# A helical minibinder against a thiol-disulfide isomerase/thioredoxin

The chosen site on this Pseudomonadota thiol-disulfide isomerase/thioredoxin poses a problem of mixed chemistry. Aromatic and aliphatic side chains lie beside loops rich in hydroxyl groups and charges of both signs. A binder must cover the nonpolar surface while replacing the hydrogen bonds to water that polar groups lose on burial.

Target sequence: MTFRHGRSATFAAMLAAALVPAAGQAADMVLRPWPAAQPTPALKLAGLDGQPWDLAQLRGKVVVVNFWASWCGPCVAELPVLGALAGRPAWRGKVAVVGVNYKESLDTIKDFTGARSIPYPILRDRSGDMFKAWTAGVMPTTILVDRQGRARWRSAGEIDAGDTGLQRSIDALLAE

Starting binder, 65 residues: MKKEEFKYENYNLPTFLKEIIKRIDYIIDNPDTEESKEETIEEIKGMIEFYKEYEKLKEKEEKKQ

Predicted starting complex, target first:
């Protein structure tokens, strides 16, 4: 009975394990933890139709809060990503997306949204006080609020269409 | 670092001035709408305030490098 040929497979397996590609999260946006010492600010504003909207009424849902303006190029560029998140069937009734408009007139907002389908509520931050309380002065800013109404994650800057980090973070908050 | 620098450099002055000019044109084209003019002026003030703060943040990030 002659020797086996299996010894070469053992070394190849070790080399294959050493060559496992670093499958990149290189395109993932950077979500930073909300500072633990900072309480979650209030978010209570009117929508475009004048109806009141209050974050405190959304307990039980994960809330995606997006600060934007129509003159903000990166804000405009990410609108399709936010629309896709808002329309995701697996999240129906569990996740709410809301856009908070920085200090623009109603006419400016209506002109902008008349040319686009934005499938989530837009709130008017006429004073800019919500932008000041929720962001570090960067636009766009996206905040994730957990089901207990606590701000958990904040990202400054444009959401990349290929980035799954935001989706994974929302799913993690839903699973808590 | 690269994504942070990209984000801060998205607001160049010529592009920002074009957006302000659009709002000024709206005021000029709608002379009989006092409420709309007041609201548009406040919008322009907000844009200017944002750009001033953006410039401060950009200068801070550049000095760290």
């Amino acid at each position: 009975m002659t020797f086996r040929h299996g010894r070469s497979a053992t070394f190849a397996a070790m080399l294959a394990a050493a060559l496992v590609p670093a499958a990149g999260q290189a395109a993932d946006m950077v979500l930073r933890p909300w500072p633990a010492a900072q309480p979650t600010p209030a978010l209570k504003l009117a929508g475009l139709d004048g109806q009141p909207w209050d974050l405190a009424q959304l307990r039980g849902k994960v809330v995606v809060v997006n600060f934007w303006a129509s003159w903000c190029g990166p804000c405009v560029a990410e609108l399709p990503v936010l629309g896709a998140l808002a329309g995701r069937p697996a999240w129906r009734g569990k996740v709410a997306v809301v856009g908070v408009n920085y200090k623009e007139s109603l006419d400016t907002i209506k002109d902008f949204t008349g040319a686009r389908s934005i499938p989530y509520p837009i709130l008017r931050d006429r004073s800019g006080d919500m932008f000041k309380a929720w962001t570090a002065g960067v636009m766009p800013t996206t905040i994730l609020v957990d089901r207990q109404g606590r701000a958990r994650w904040r990202s400054a800057g444009e959401i990349d269409a290929g980035d799954t980090g935001l989706q994974r973070s929302i799913d993690a908050l839903l699973a808590e | 670092m690269k994504k942070e620098e990209f984000k801060y450099e998205n607001y160049n002055l010529p592009t920002f001035l074009k957006e302000i000019i659009k709002r000024i044109d709206y005021i000029i084209d709608n002379p009989d709408t006092e409420e709309s003019k007041e609201e548009t002026i406040e919008e322009i003030k907000g844009m200017i305030e944002f750009y001033k703060e953006y410039e401060k943040l950009k200068e801070k990030e550049e000095k760290k490098q």

All structures and binding outcomes described here are computed, and none is measured. Each design is made from the best one so far, the current lead, and compared with it.

## Helix 3 and the polar patch

With E39Q, the binder is predicted to hold the target about as firmly as before. Glu39, in binder helix 3, rests against target Ser105 and forms salt bridges with Arg124 and Arg126. Neutral glutamine keeps only the packing, and the hydrogen bonds from binder Tyr26 and Ser36 to target Asp107 also disappear. These polar contacts may gain little over solvation by water. The starting design remains the lead.

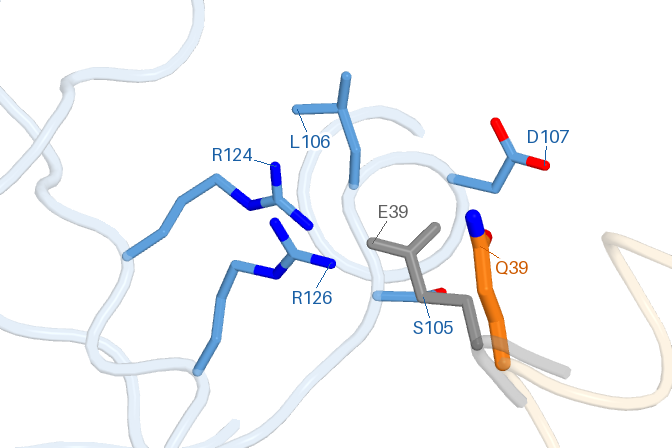
E39Q near target Ser105, Asp107, Arg124 and Arg126, with the old side chain gray, the new one orange and target residues blue. These views use one predicted model apiece and draw its polar contacts as dashes; the text goes by what most predictions agree on, which may be fewer bonds.

E43N greatly weakens predicted affinity. Binder Glu43, one helical turn further on, packs against target Glu104 and Thr108 and hydrogen-bonds to Thr108 and to both the side chain and backbone of Ser105. The variant has no reliably modelled complex. Asparagine removes a like charge beside Glu104, but is probably too short, or too weak an acceptor, to sustain this network.

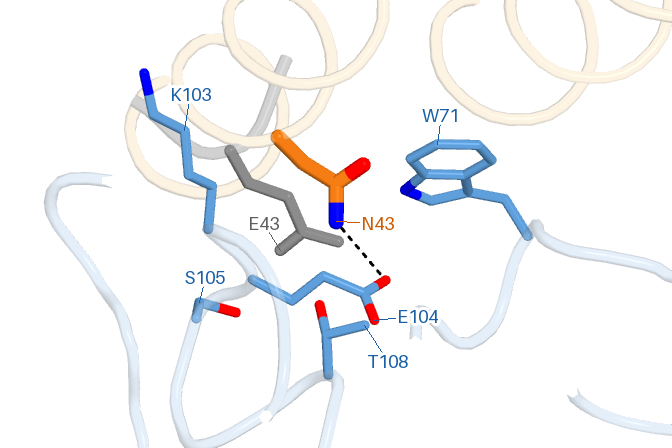
E43N with target Glu104, Ser105 and Thr108.

## The Trp71 surface and the surrounding helices

Grafting F6L+Y11F+R23T+E49D onto the current lead sharply loosens its predicted grip. In the lead, binder Tyr11 lies against target Trp71 and Cys72 and hydrogen-bonds to the Met139 backbone. Binder Arg23 engages target Ser70 and Glu104, binder Glu49 pairs with target Lys103, and binder Phe6 makes no consistent contact. Removing a hydroxyl and shortening two charged side chains could each cost polar bonds, but the variant finds no dependable placement and the effects cannot be separated.

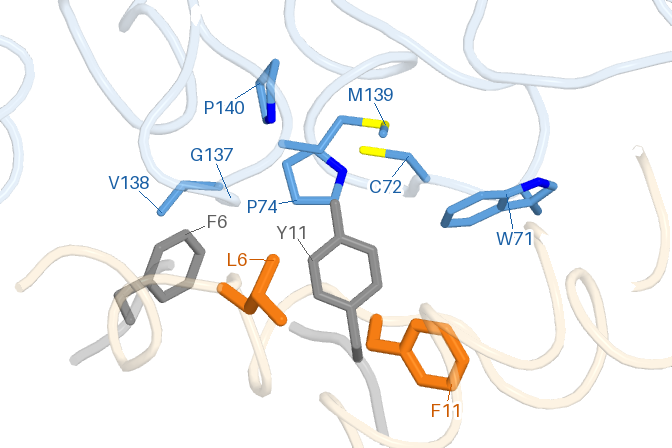
Y11F and F6L with target Trp71, Cys72, Val138 and Met139.

With E4L+F6I+E49T+F50E, the binder is expected to hold the target far less firmly. Binder Phe50, in helix 3, normally nestles among target Trp71, Tyr102, Phe131 and Met139, where a carboxylate would be costly to bury. That is a plausible cause, although threonine also gives up the Glu49 salt bridge. Binder Glu4 only grazes target Arg32, and Phe6 has no regular partner. No clear binding mode emerges.

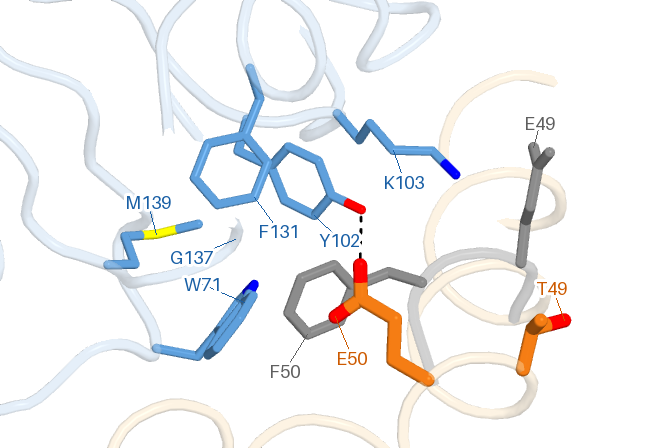
F50E and E49T with target Trp71, Tyr102, Lys103, Phe131 and Met139.

I21K improves predicted affinity and becomes the current lead. Neither isoleucine nor lysine at this position in binder helix 2 touches the target consistently. The binder shifts on the target, but the contacts do not explain the gain.

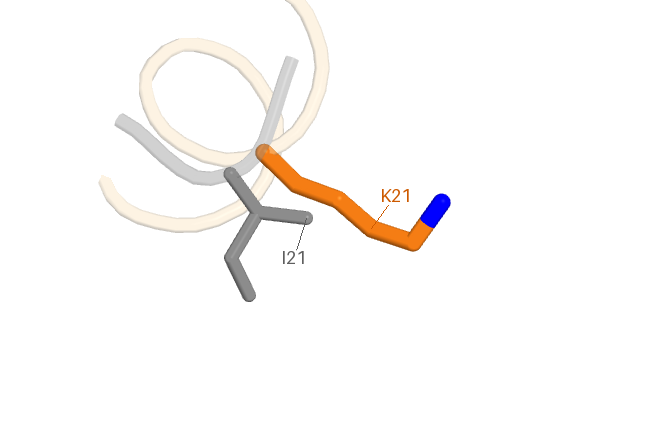
I21K, with no target residue near enough to be drawn.

Adding G46Y to the current lead greatly loosens its modelled grip, leaving the placement uncertain. Gly46, in binder helix 3, just brushes target Tyr102 and Lys103. Having no side chain probably lets the helix approach closely here, whereas a tyrosine ring would crowd the target.

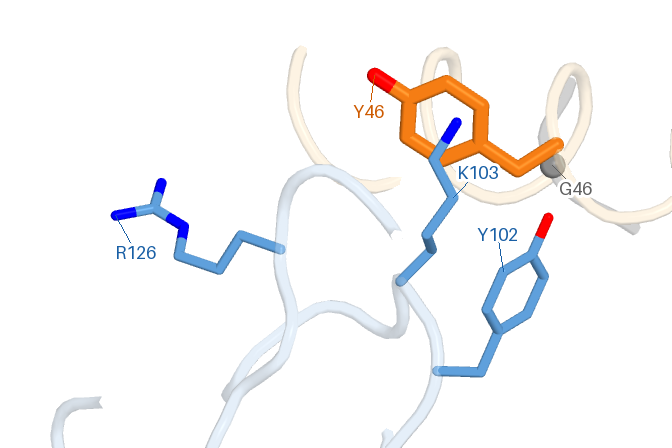
G46Y laid onto the earlier pose, beside target Tyr102, Lys103 and Arg126.

With E4L+S36E+E43T+E49P, the binder is predicted to hold the target much less firmly. In a shifted pose, binder Thr43 bonds only to the target Lys103 backbone, replacing the Glu43 network. Binder Glu36 gains a hydrogen bond to target Ser105 but presses against the like-charged Asp107, while positions 4 and 49 lose their marginal contacts. Binder Glu42 gains a salt bridge to Lys103, but Tyr26 loses its packing on Asp107 and Glu39 its bond to the target Leu106 backbone. The lost network, charge repulsion and a proline within helix 3 may all contribute.

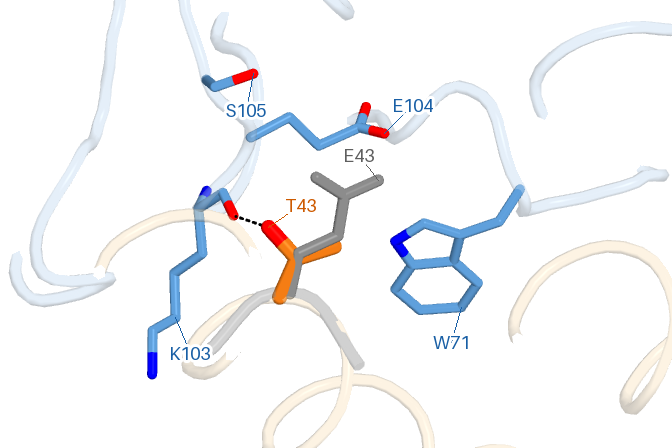
E43T with target Lys103, Glu104 and Ser105, the old binder laid onto the new pose.

R23I severely weakens computed affinity, and no convincing complex forms. Arg23 reaches from binder helix 2 to hydrogen-bond with target Ser70 and pair with Glu104, and isoleucine can do neither. The arginine may also offset the repulsion between target Glu104 and binder Glu43.

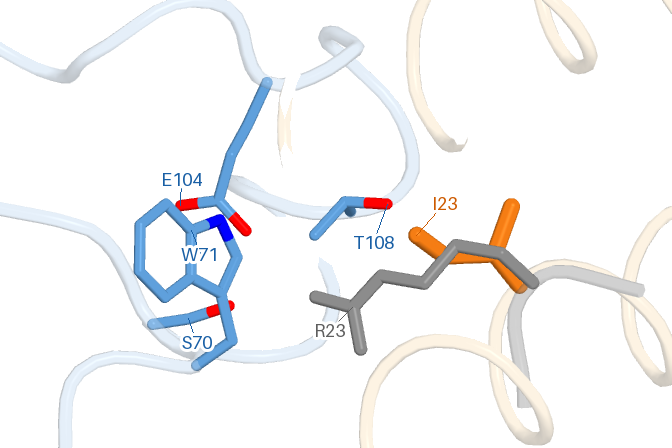
R23I laid onto the earlier pose, beside target Ser70, Trp71 and Glu104.

## The binder loop and the region around Pro74

Grafting N10F onto the current lead leaves its predicted grip essentially unchanged. Position 10, in the loop after binder helix 1, rests on target Pro74 as either residue. The pose shifts and binder Phe16 loses contact with target Trp71, which may cancel any benefit of the larger nonpolar surface. The mutation is not kept.

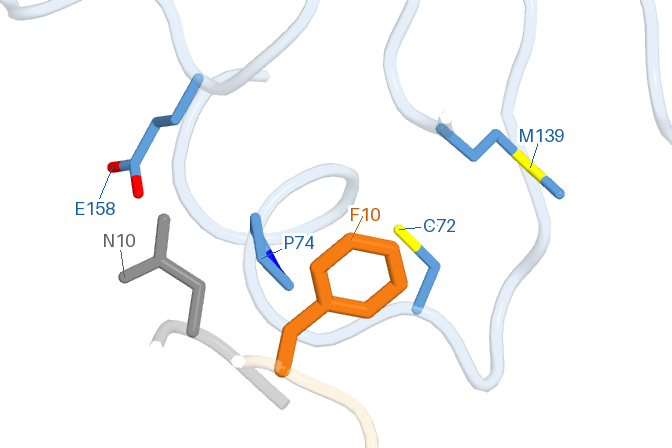
N10F with target Cys72, Pro74, Met139 and Glu158.

With Y11K, the binder holds the target less firmly in the prediction. Binder Tyr11 covers target Trp71, Cys72 and Pro74 while bonding to the Met139 backbone. Lysine keeps none of these contacts, and the binder moves. A flexible, charged chain seems a poor substitute for a flat ring with a polar tip.

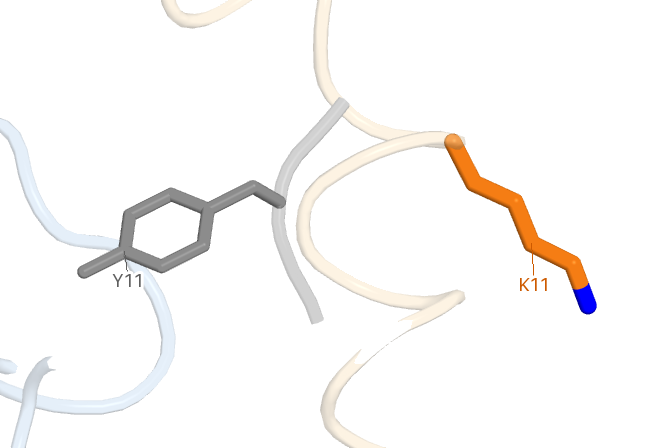
Y11K with the old binder laid onto the new pose and no target residue within drawing range.

E4Q+N10Q+E39Q+L57V weakens predicted affinity. Binder Gln39 loses both arginine salt bridges but retains target Ser105 and the Leu106 backbone, and binder Gln10 still touches target Pro74. As the pose shifts, binder position 4 loses a slight contact with target Asp28, and position 57 its slight contacts with Ala136 and Gly137. E39Q alone is neutral in the starting design, so the loss cannot simply be assigned to those salt bridges.

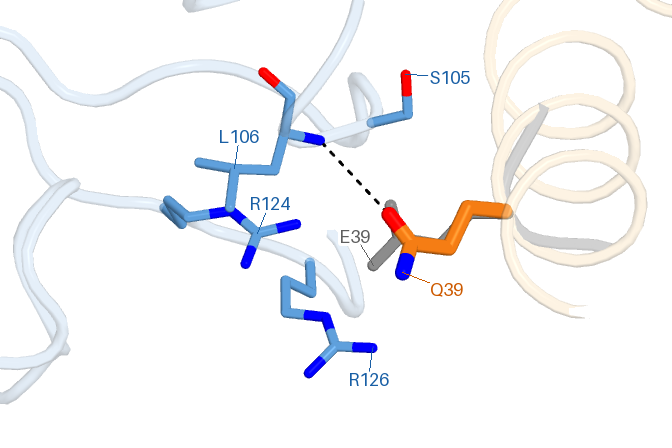
E39Q with target Ser105, Leu106, Arg124 and Arg126.

Introducing N10Y tightens the modelled grip, and this design, carrying I21K+N10Y, becomes the current lead. Unlike asparagine and phenylalanine, binder Tyr10 does not stay on target Pro74, and it finds no other steady partner. The pose changes, but no direct contact of the tyrosine accounts for the improvement.

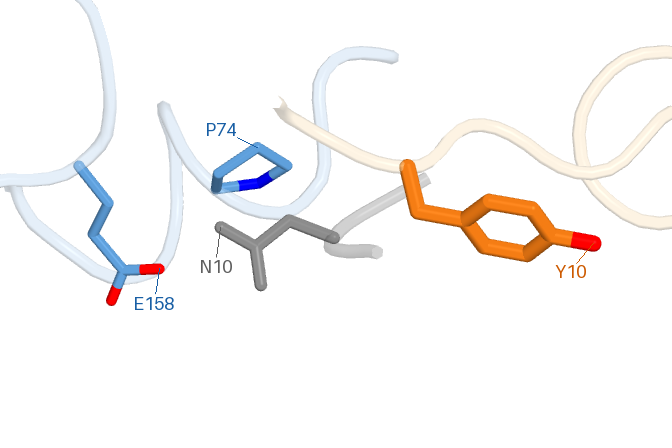
N10Y with target Pro74 and Glu158.

With F16H, the binder is expected to hold the target about as firmly as the lead, which is retained. The pose shifts, yet histidine packs against target Trp71 as phenylalanine does. This position in binder helix 2 apparently tolerates a smaller, more polar ring.

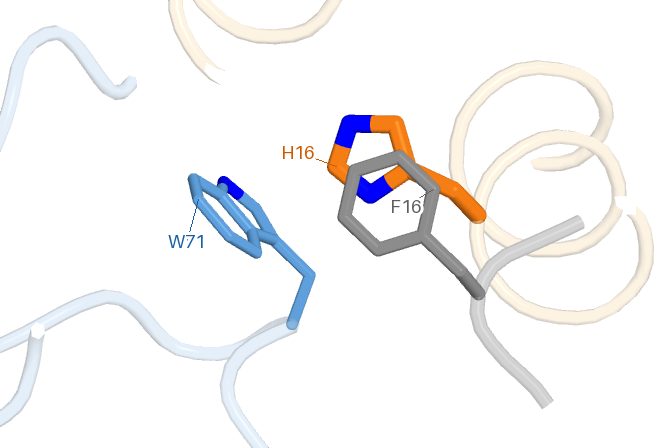
F16H with target Trp71.

## Helix 3 and the N-terminal segment

E43F greatly reduces predicted affinity and yields no trustworthy pose. Phenylalanine offers ample bulk at this binder position but cannot hydrogen-bond to target Ser105 or Thr108. Together with E43N, this suggests a need for both the reach and the acceptor oxygens of glutamate.

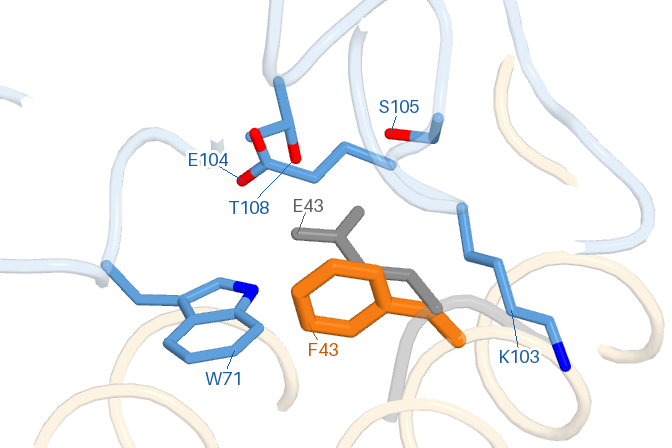
E43F laid onto the earlier pose, beside target Glu104, Ser105 and Thr108.

Grafting E4Y+K7L+E43L+G46F onto the current lead drastically loosens its predicted grip, and the binder has no well-defined placement. In this lead, binder Glu4 pairs with target Arg32, binder Lys7 skims target Ala27, Asp28, Ala156 and Gly157, and the binder Gly46 backbone bonds to target Tyr102. A nonpolar residue at 43 and a ring at 46 each resemble unfavorable single mutations, although their shares here are unknown.

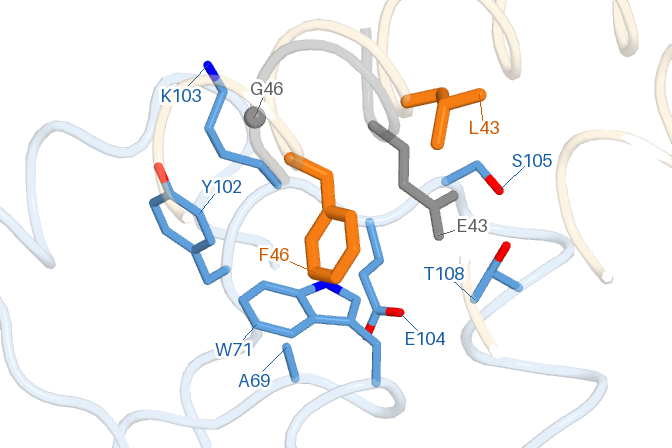
E43L and G46F laid onto the earlier pose, beside target Tyr102, Lys103, Ser105 and Thr108.

With Y11M, the binder is modelled to hold the target less firmly. Methionine loses the tyrosine's contacts with target Trp71, Cys72 and Met139. In the shifted pose, binder Tyr10 moves onto Trp71, while binder Phe16, Gly46 and Leu57 lose their contacts with target Trp71, Tyr102 and Gly137, respectively. Hydrophobicity alone thus seems insufficient at position 11.

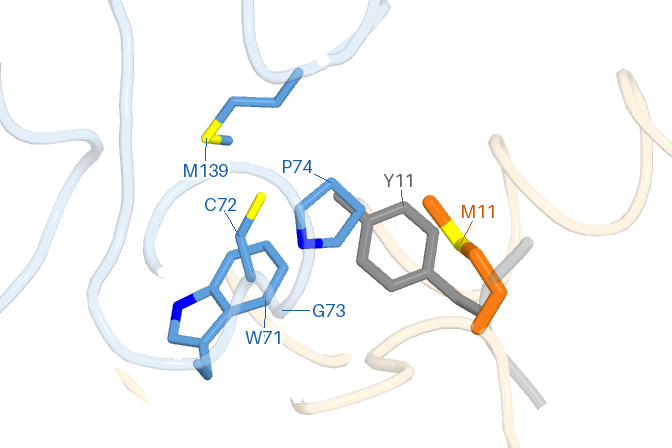
Y11M with target Trp71, Cys72, Pro74 and Met139.

E5D+E9T+F16H+E61L improves predicted affinity and becomes the current lead. Binder Asp5 forms a salt bridge with target Arg32, where Glu5 has no steady contact. Binder Glu9 lies on target Pro74, close to the like-charged Glu158, whereas Thr9 packs against Val138, Met139 and Ala156. His16 stays on target Trp71, and Leu61 has no regular partner. Binder Met1 gains target Ala136 and Val138 and binder Lys2 gains Arg32, while Leu57 leaves Gly137. Since F16H alone is neutral, better seating of the N-terminal segment is a plausible explanation, but no single mutation can be credited.

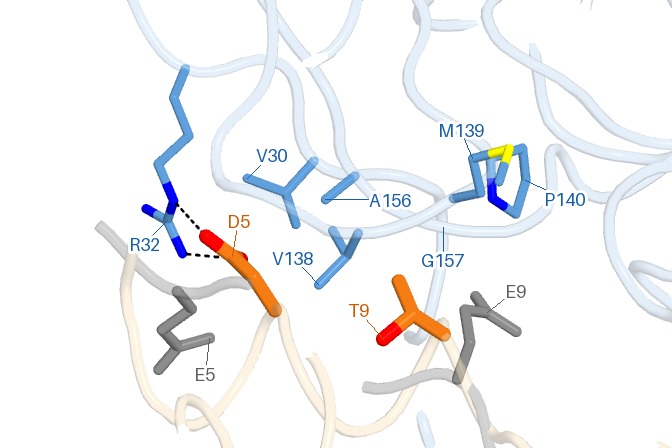
E9T and E5D with target Arg32, Val138, Met139 and Ala156.

## The interface as a whole

The best design overall carries E5D+E9T+N10Y+F16H+I21K+E61L. Its predicted binding is far better than that of the starting design, and its interface is modelled with confidence.

Final sequence: MKKEDFKYTYYNLPTHLKEIKKRIDYIIDNPDTEESKEETIEEIKGMIEFYKEYEKLKEKLEKKQ

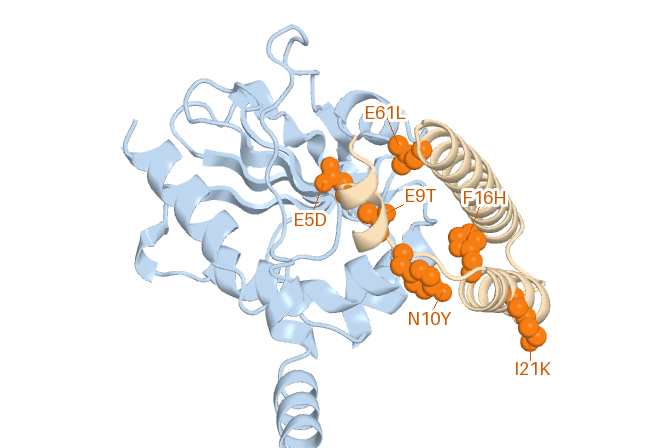
The final complex, with the target pale blue, the binder pale orange and side chains that differ from the start as orange spheres.

The predictions favor a binder that surrounds target Trp71 with packing residues and meets the neighboring polar loop with well-placed hydrogen bonds. The clearest preferences on the binder are glutamate at 43 for target Ser105 and Thr108, arginine at 23 for Ser70 and Glu104, glycine at 46 for close approach, and tyrosine at 11 for Trp71, Cys72 and the Met139 backbone. Binder Phe50 fills the nonpolar cluster, although it is changed only alongside other mutations.

Binder position 16 accepts either ring tried, and the charge at 39 appears dispensable in the starting design. Asp5 and Thr9 are favored as part of a group, and Tyr10 and Lys21 for reasons the contacts leave open. The predictions argue against shortening Glu43 or making it nonpolar, losing the charge and reach of Arg23, placing a ring at 46, replacing Tyr11 with a flexible chain and, more tentatively, burying an acid at 50.